Side-chain replacements in a nanobody against a Uso1/P115-like protein

The target was the vesicle tethering protein Uso1/P115-like head domain-containing protein from Strongyloidea.

Target sequence: MLKKPVFIPSLLAAIDDYDITVRRVGIQLLTSLLRHRGPEVQAAVMAQPTGVPHLVDIVHDRREVVRNEAVLMLCELSRSNSQIQQLLAYENTFVHLLDIIDTEPLDSIIIEDCLFVILNLLRKNAMNQQLFRENNLIARLCVVLNAFLYGSEEEPDGGEWVKQRTANIIFLLQVIRSLVSPDNSGTNTHAAQKAIHQTSSFYHCS

Starting nanobody, numbered sequentially like the target: QVQLVESGGGLVQVGGSLRLSCVVSGSISDYYRMGWYRQAPGKRREMVADISHAGYAKYAGSVKGRFTISRDNAKKTSYLQMNNVKPEDTGVYYCRLISIEVYWGQGTQVTVSS

Predicted complex (target, then binder):
Amino acid sequence: MLKKPVFIPSLLAAIDDYDITVRRVGIQLLTSLLRHRGPEVQAAVMAQPTGVPHLVDIVHDRREVVRNEAVLMLCELSRSNSQIQQLLAYENTFVHLLDIIDTEPLDSIIIEDCLFVILNLLRKNAMNQQLFRENNLIARLCVVLNAFLYGSEEEPDGGEWVKQRTANIIFLLQVIRSLVSPDNSGTNTHAAQKAIHQTSSFYHCS
Amino acid sequence: QVQLVESGGGLVQVGGSLRLSCVVSGSISDYYRMGWYRQAPGKRREMVADISHAGYAKYAGSVKGRFTISRDNAKKTSYLQMNNVKPEDTGVYYCRLISIEVYWGQGTQVTVSS
């Protein structure tokens, strides 16, 4: 019999608190519990009537620090649990994460975290891949990739900025490759395949 | 076929204002980014401003606080409001659209005179 975390209903309440410090502590504790007791905490979240929808809504928090911590929580929540991965996709998580990516500098660490969640939801999940395609979200990935390839960002000297931007591109390519299928008839799929080929050539010419 | 049509370029006095427009014609996806670039004689083309689909703007340091990029998604149009222009703002201004493919306009000349 799995141990039920006693605190899950309390953590869900804390995440809604007026006080940002209480919201952050609630999210950080949930993330730590997911990291150390993943299957038990996942089961407890699913036992709550609105558990997963509630956690997805946190990515809309107006405070950037709370939003970013919510994305980190989703990284852990989405690990190795196909039922939660399907629920997250159903709750429109793909669009929410892509919206965050649209607002961030291309070298932002949060882009990697958003892409990691997206990849967790797509990898080895044909239903979620189909949902992604049906909502025309491959086109949004192509726009993001083109922003990396053709966007003019002021580039500081090498180091962490270059390393983080490269990590973001690598994760983006992994997401796109998880969606490519021989049977796709959409123009967006062909554009994604072309973009992968061009990106591979670009990196070989460094 | 997608085309970008720039307008609003011309002669402007130092310290003056000018507004550039770029209209997207043709069939494109609903999600795209727009930007403005410029090229002075003998110099490389440089980014001036970029605006995401959601309306988040970025600016080159040389134009921050003086230029404002905006977009009207219903009209598929991007605007560059140029205020307090300087002689170094002289050049050909190009509209760029990032969609599934990348498109460039043909450019519009801006000349800052004293």

All structures and outcomes here were predicted by computer, and none was measured.

The first candidate, A54L+I100V, came out ahead of the starting design in the prediction. In the binder's CDR2 loop, Ala54 had offered only a backbone hydrogen bond to target Asp102. Leucine kept it and also packed against target Asp99, Asp102 and Thr103. In CDR3, Val100 preserved isoleucine's contacts with target Ala139 and Asn146 and added Cys142. The extra packing probably helped, though the replacements could not be credited separately. Both entered the baseline, the best design so far.

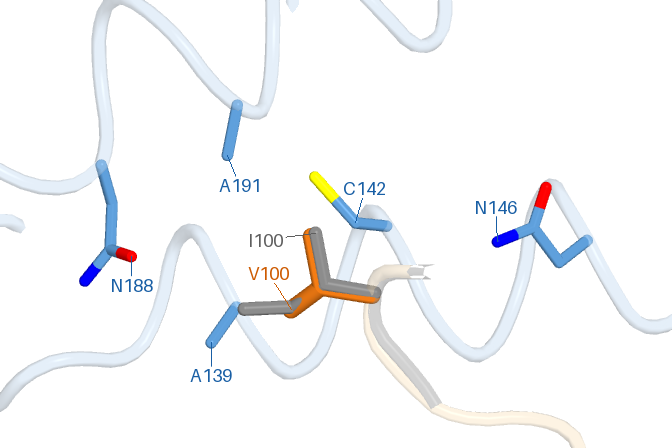
I100V near target Ala139, Cys142 and Asn146, with the old side chain gray, the new one orange and target residues blue. Each close-up shows one of several predicted models, with close polar atoms joined by dashes; some don't hold up in repeat predictions, and the text doesn't count them.

With Y56S in CDR2, computed binding went up. Tyrosine and serine both rested against target Thr103, so the aromatic ring was apparently unnecessary. A small polar residue may fit this spot more easily, and in later models Ser56 also hydrogen-bonded to the Thr103 backbone. The serine was carried forward.

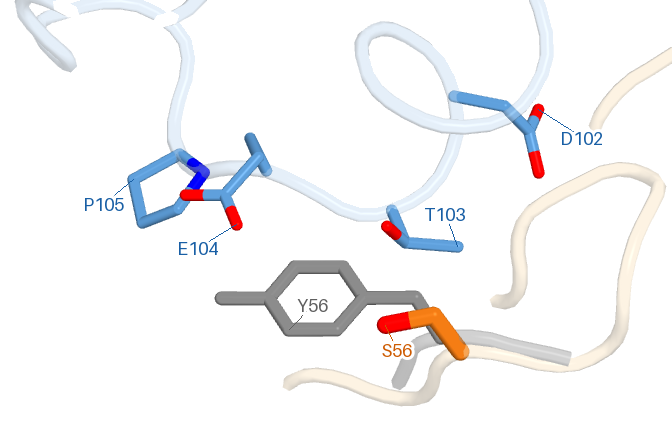
Y56S beside target Asp102, Thr103, Glu104 and Pro105.

Y31D+K58H fell far behind the baseline in the prediction. Tyr31, in CDR1, had packed against target Arg140 and hydrogen-bonded to it, whereas aspartate only grazed Arg140 and Val143. His58 gained a bond to the target's Thr103 backbone where lysine had made little contact, but binder Leu54 lost its packing on target Asp102. Losing the tyrosine's broad ring was a plausible cause, though not an isolated one.

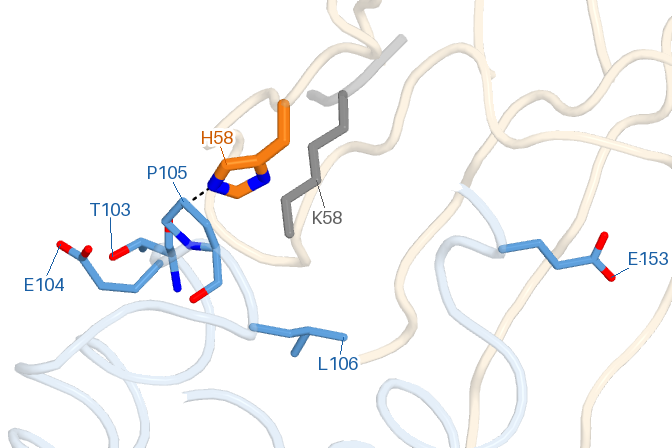
K58H near target Thr103, Pro105, Leu106 and Glu153.

R33Y+I98R sent computed binding sharply down. Binder Arg33 had formed a salt bridge and a hydrogen bond with target Asp102 and lain against Val143, while binder Ile98 had packed on target Asn146 and Ala147. The candidate could not be placed reliably on the target, so its contacts were unknown. Either removing a matched charge or putting a long charged residue into a packing site could have been responsible.

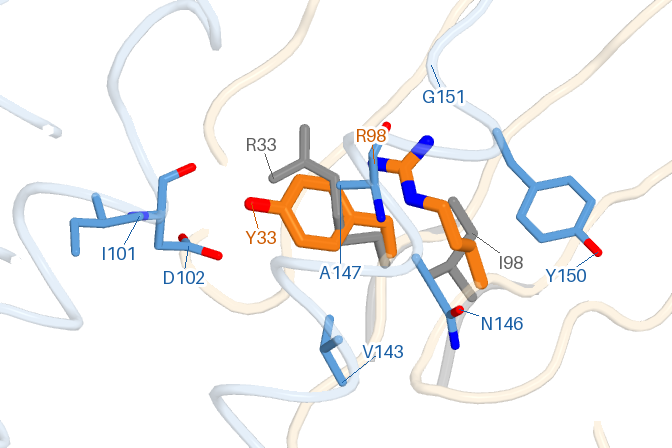
R33Y+I98R laid onto the earlier design's pose, near target Asp102, Val143, Asn146 and Ala147.

For H53N+R96L, computed binding went up. Binder position 53 bonded to target Asp102 through its backbone with either side chain. In CDR3, Arg96 had hydrogen-bonded to the target's Tyr150 backbone, while leucine only brushed Tyr150 and Gly151. Elsewhere, binder Tyr31 gained packing on target Asp102, and binder Val100 lost it on Cys142. These contacts did not clearly explain the gain. Both replacements joined the baseline.

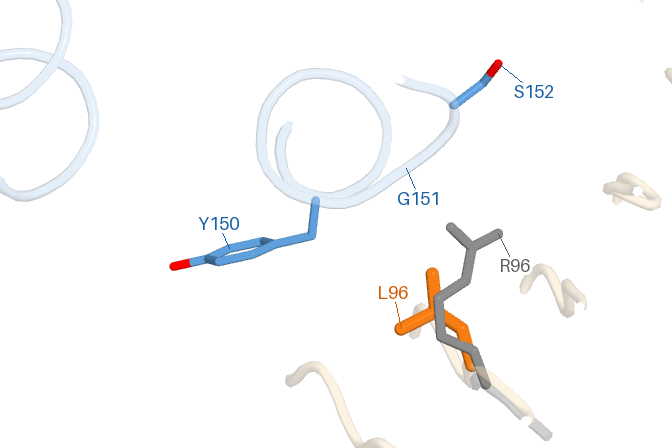
R96L beside target Tyr150, Gly151 and Ser152.

S99A+E101V, both in CDR3, finished about level in the prediction. Alanine preserved the backbone hydrogen bond to target Asn146, which binder position 101 hardly reached as either glutamate or valine. Packing gained elsewhere may have offset the loss of binder Arg33's salt bridge and of binder Tyr37's bonds to the target's Gly151 and Ser152. The baseline stayed.

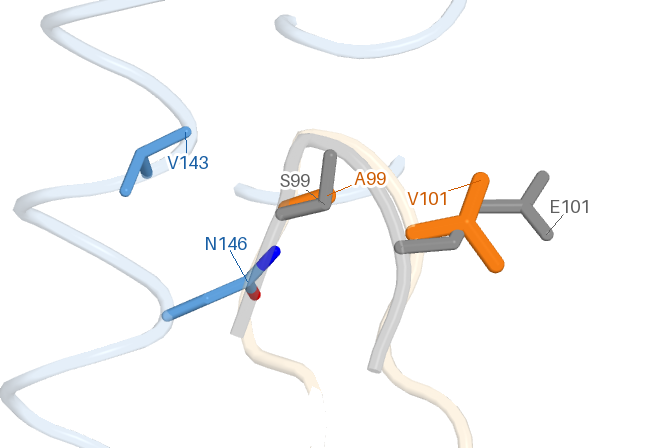
S99A+E101V near target Val143 and Asn146.

S52A+E101Q came out far behind in the prediction. Ser52, in CDR2, had both packed on target Asp102 and hydrogen-bonded to it, and alanine, lacking the hydroxyl, kept only the packing. Binder Gln101 stayed as peripheral as the glutamate. Since valine had been tolerated at 101, the missing bond to Asp102 was the likelier cause.

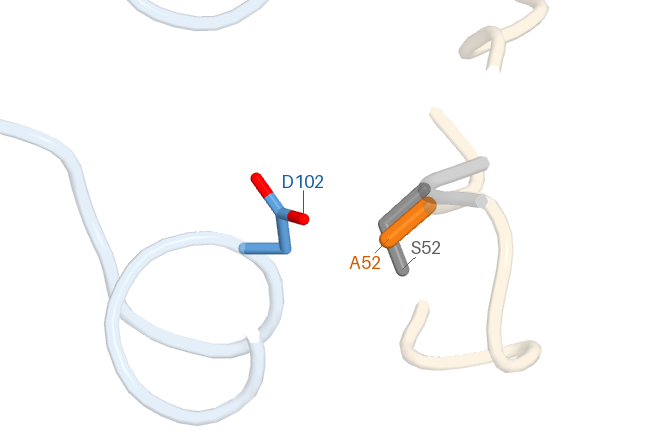
S52A beside target Asp102.

On L54V alone, computed binding dropped steeply. Valine retained the backbone bond to target Asp102 but lost all of leucine's packing on Asp99, Asp102 and Thr103. Both residues are hydrophobic, so shape seemed decisive: valine is shorter and branches next to the backbone, which probably kept it from reaching across this stretch of helix.

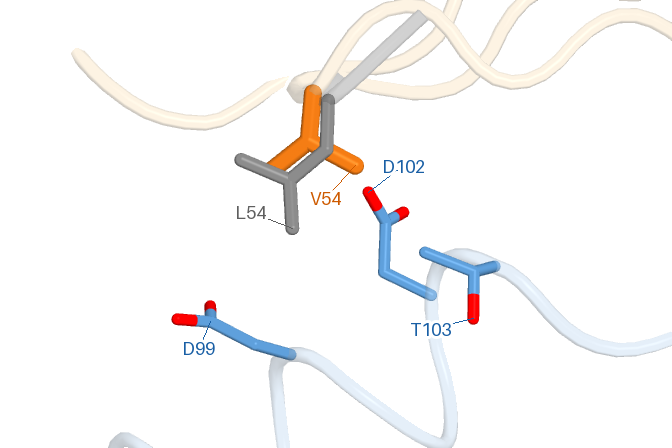
L54V facing target Asp99, Asp102 and Thr103.

The candidate S29D+S99A left computed binding essentially unchanged. Ser29, in CDR1, had no consistent contact, and aspartate merely skimmed target Asn136 and Ala139. Binder Ala99 again held the backbone bond to target Asn146. Little was gained or lost, and neither replacement was kept.

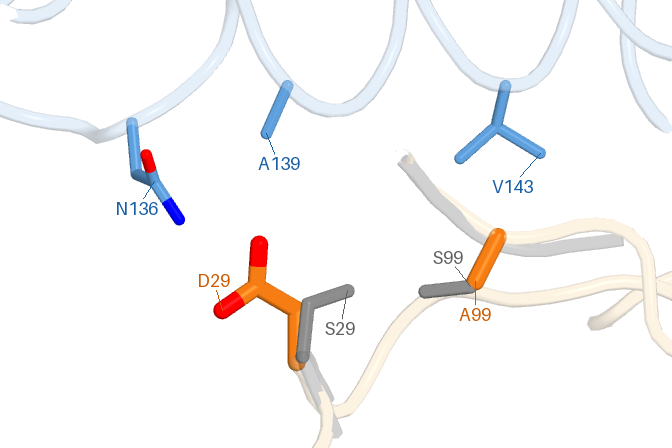
S29D+S99A near target Asn136, Ala139 and Val143.

L54S+K58Y ended far behind in the prediction. Binder Ser54 traded leucine's packing for another hydrogen bond to target Asp102. Binder Tyr58, replacing a lysine that scarcely met the target, bonded to the backbone of Thr103 and Glu104 and packed on Pro105. However, the nanobody shifted, and its Arg33 lost both polar links to target Asp102. The new bonds apparently did not make up for the disrupted ones and the lost packing.

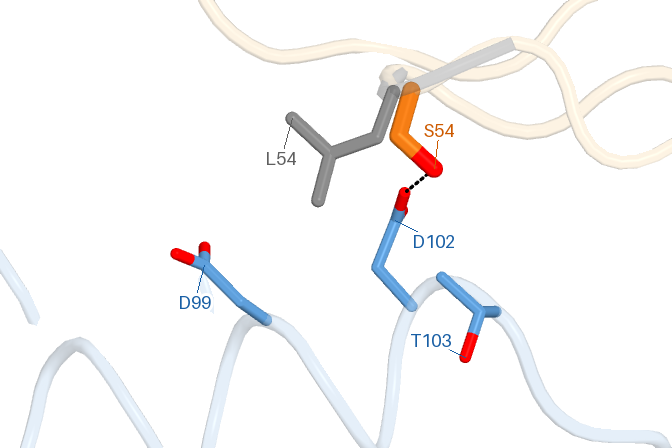
L54S facing target Asp99, Asp102 and Thr103.

Tried by itself, S99A was roughly even with the baseline in the prediction and was not adopted. The bond to target Asn146 came from the binder's main chain, which alanine supplies just as serine does, so this hydroxyl appeared dispensable.

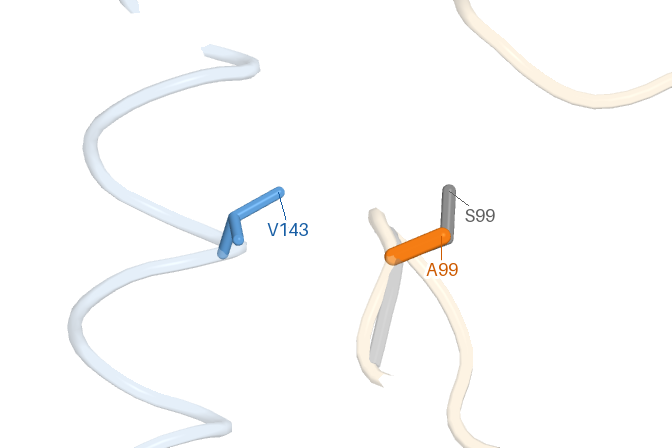
S99A near target Val143.

With N53H+L54A, computed binding went down. Both binder positions returned to their starting residues and kept their backbone bonds to target Asp102, but alanine lost the packing on Asp99, Asp102 and Thr103. Binder Tyr37 also lost its bond to target Gly151. The result fitted a need for leucine's reach, although the histidine may have contributed.

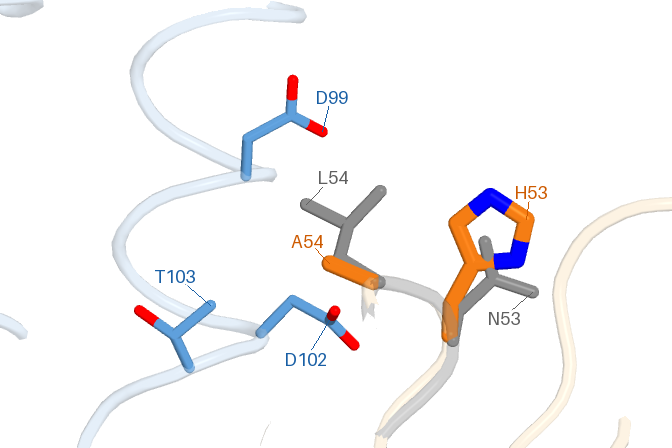
N53H+L54A beside target Asp99, Asp102 and Thr103.

S29D alone made no appreciable difference to computed binding. The binder's aspartate formed a hydrogen bond to target Asn136 that serine had lacked, while binder Tyr37 lost its bond to target Gly151. A bond at the rim may be worth little because water competes for it. Ser29 remained.

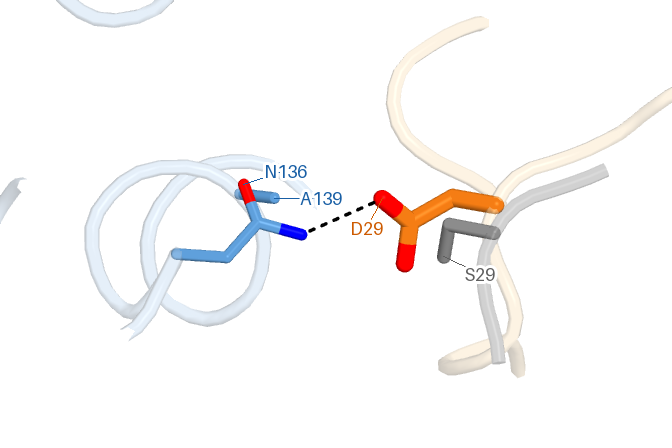
S29D near target Asn136 and Ala139.

N53H+L54G came out behind in the prediction. The backbone bonds to target Asp102 survived, but glycine had no side chain to replace leucine's packing. Binder Tyr31 also lost its contacts with target Asp102 and Val143, suggesting that changes in CDR2 could unsettle neighbouring CDR1.

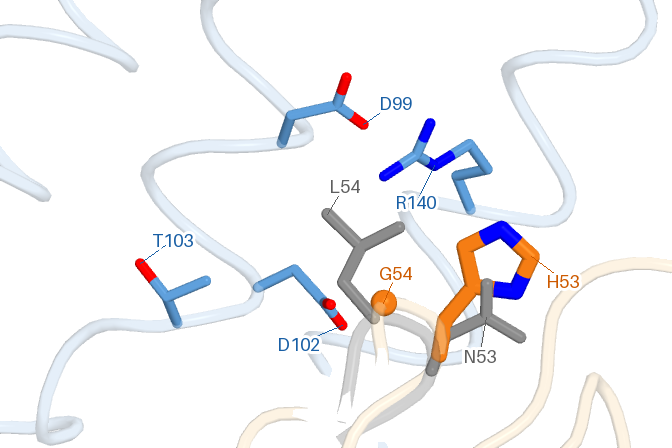
N53H+L54G near target Asp99, Asp102, Thr103 and Arg140.

Under L54R+S56Q, computed binding went far down. Binder Arg54 kept leucine's contacts and added a salt bridge to target Asp99. Binder Gln56 still packed on target Thr103 but lost serine's bond to its backbone. The contacts did not readily explain so large a drop. Crowding by two longer side chains, or the cost of stripping water from arginine, may have mattered.

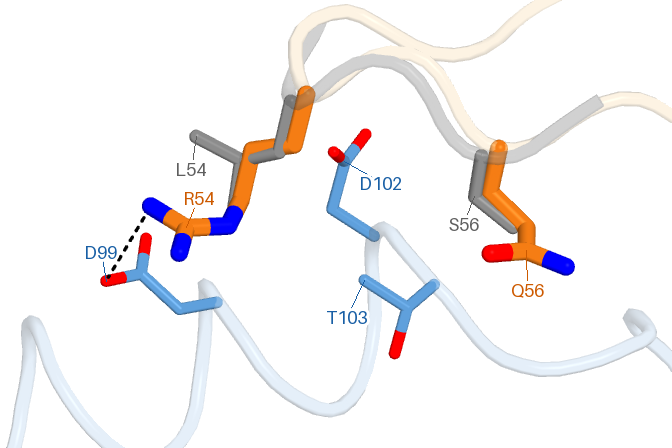
L54R+S56Q beside target Asp99, Asp102 and Thr103.

L54T+L96I placed far behind in the prediction. Binder Thr54 hydrogen-bonded to target Asp102, but leucine's packing disappeared, as did the backbone bonds from binder positions 53 and 54. Binder Ile96 packed on target Tyr150 more closely than leucine had, while binder Tyr37 lost its bonds to target Gly151 and Ser152. Threonine branches like valine and may have fitted poorly for the same reason, though isoleucine could have shared the blame.

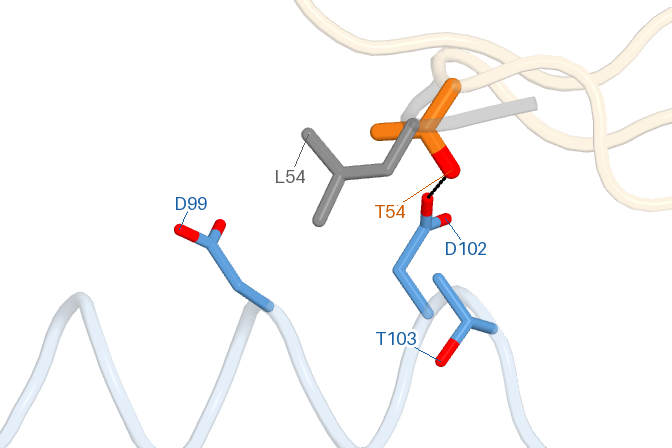
L54T facing target Asp99, Asp102 and Thr103.

For S52T+S56Y, computed binding went down. Binder Thr52 kept serine's contacts with target Asp102 and added a bond to its backbone, while binder Arg33 lost its own links to that aspartate. Binder Tyr56 packed on target Thr103 without serine's hydrogen bond. This agreed with the earlier preference for Ser56, although threonine may also have displaced the arginine.

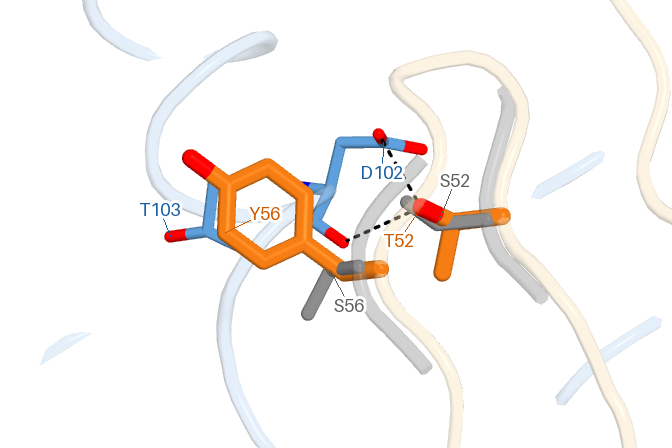
S52T+S56Y beside target Asp102 and Thr103.

The best design overall carried H53N+L54V's neighbourhood changes differently from the start: its full set of replacements was H53N+A54L+Y56S+R96L+I100V. It came out far ahead of the starting nanobody in the prediction, with a confidently modelled interface.

Final sequence: QVQLVESGGGLVQVGGSLRLSCVVSGSISDYYRMGWYRQAPGKRREMVADISNLGSAKYAGSVKGRFTISRDNAKKTSYLQMNNVKPEDTGVYYCLLISVEVYWGQGTQVTVSS

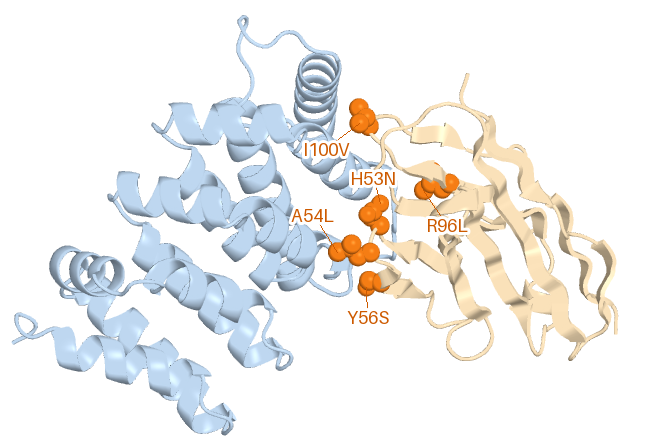
The final complex, with the target pale blue, the binder pale orange and the side chains that differ from the start as orange spheres.

The predictions favored a binder that surrounded target Asp102 with polar partners: Tyr31, Arg33, the Ser52 hydroxyl and the backbone of positions 53 and 54. They preferred leucine at binder position 54, spanning target Asp99, Asp102 and Thr103, and a small serine at 56, bonded to the Thr103 backbone. Binder Tyr31 also covered target Arg140 and Val143. Around target Asn146, the favored design used nonpolar Ile98, Val100 and Val102 for packing from Ala139 to Tyr150, with backbone bonds from positions 99 and 100. Its framework residues Tyr37 and Met47 met the target's loop at Gly151 and Ser152.

Binder positions 29 and 99 tolerated the replacements tried, as did 101 with valine. The predictions argued against shortening Leu54 or enlarging Ser56 and, less certainly because the replacements came in pairs, against removing the Ser52 hydroxyl or disturbing Tyr31, Arg33 or Ile98. An added hydrogen bond or salt bridge did not by itself ensure better computed binding, particularly when the existing contacts around target Asp102 gave way.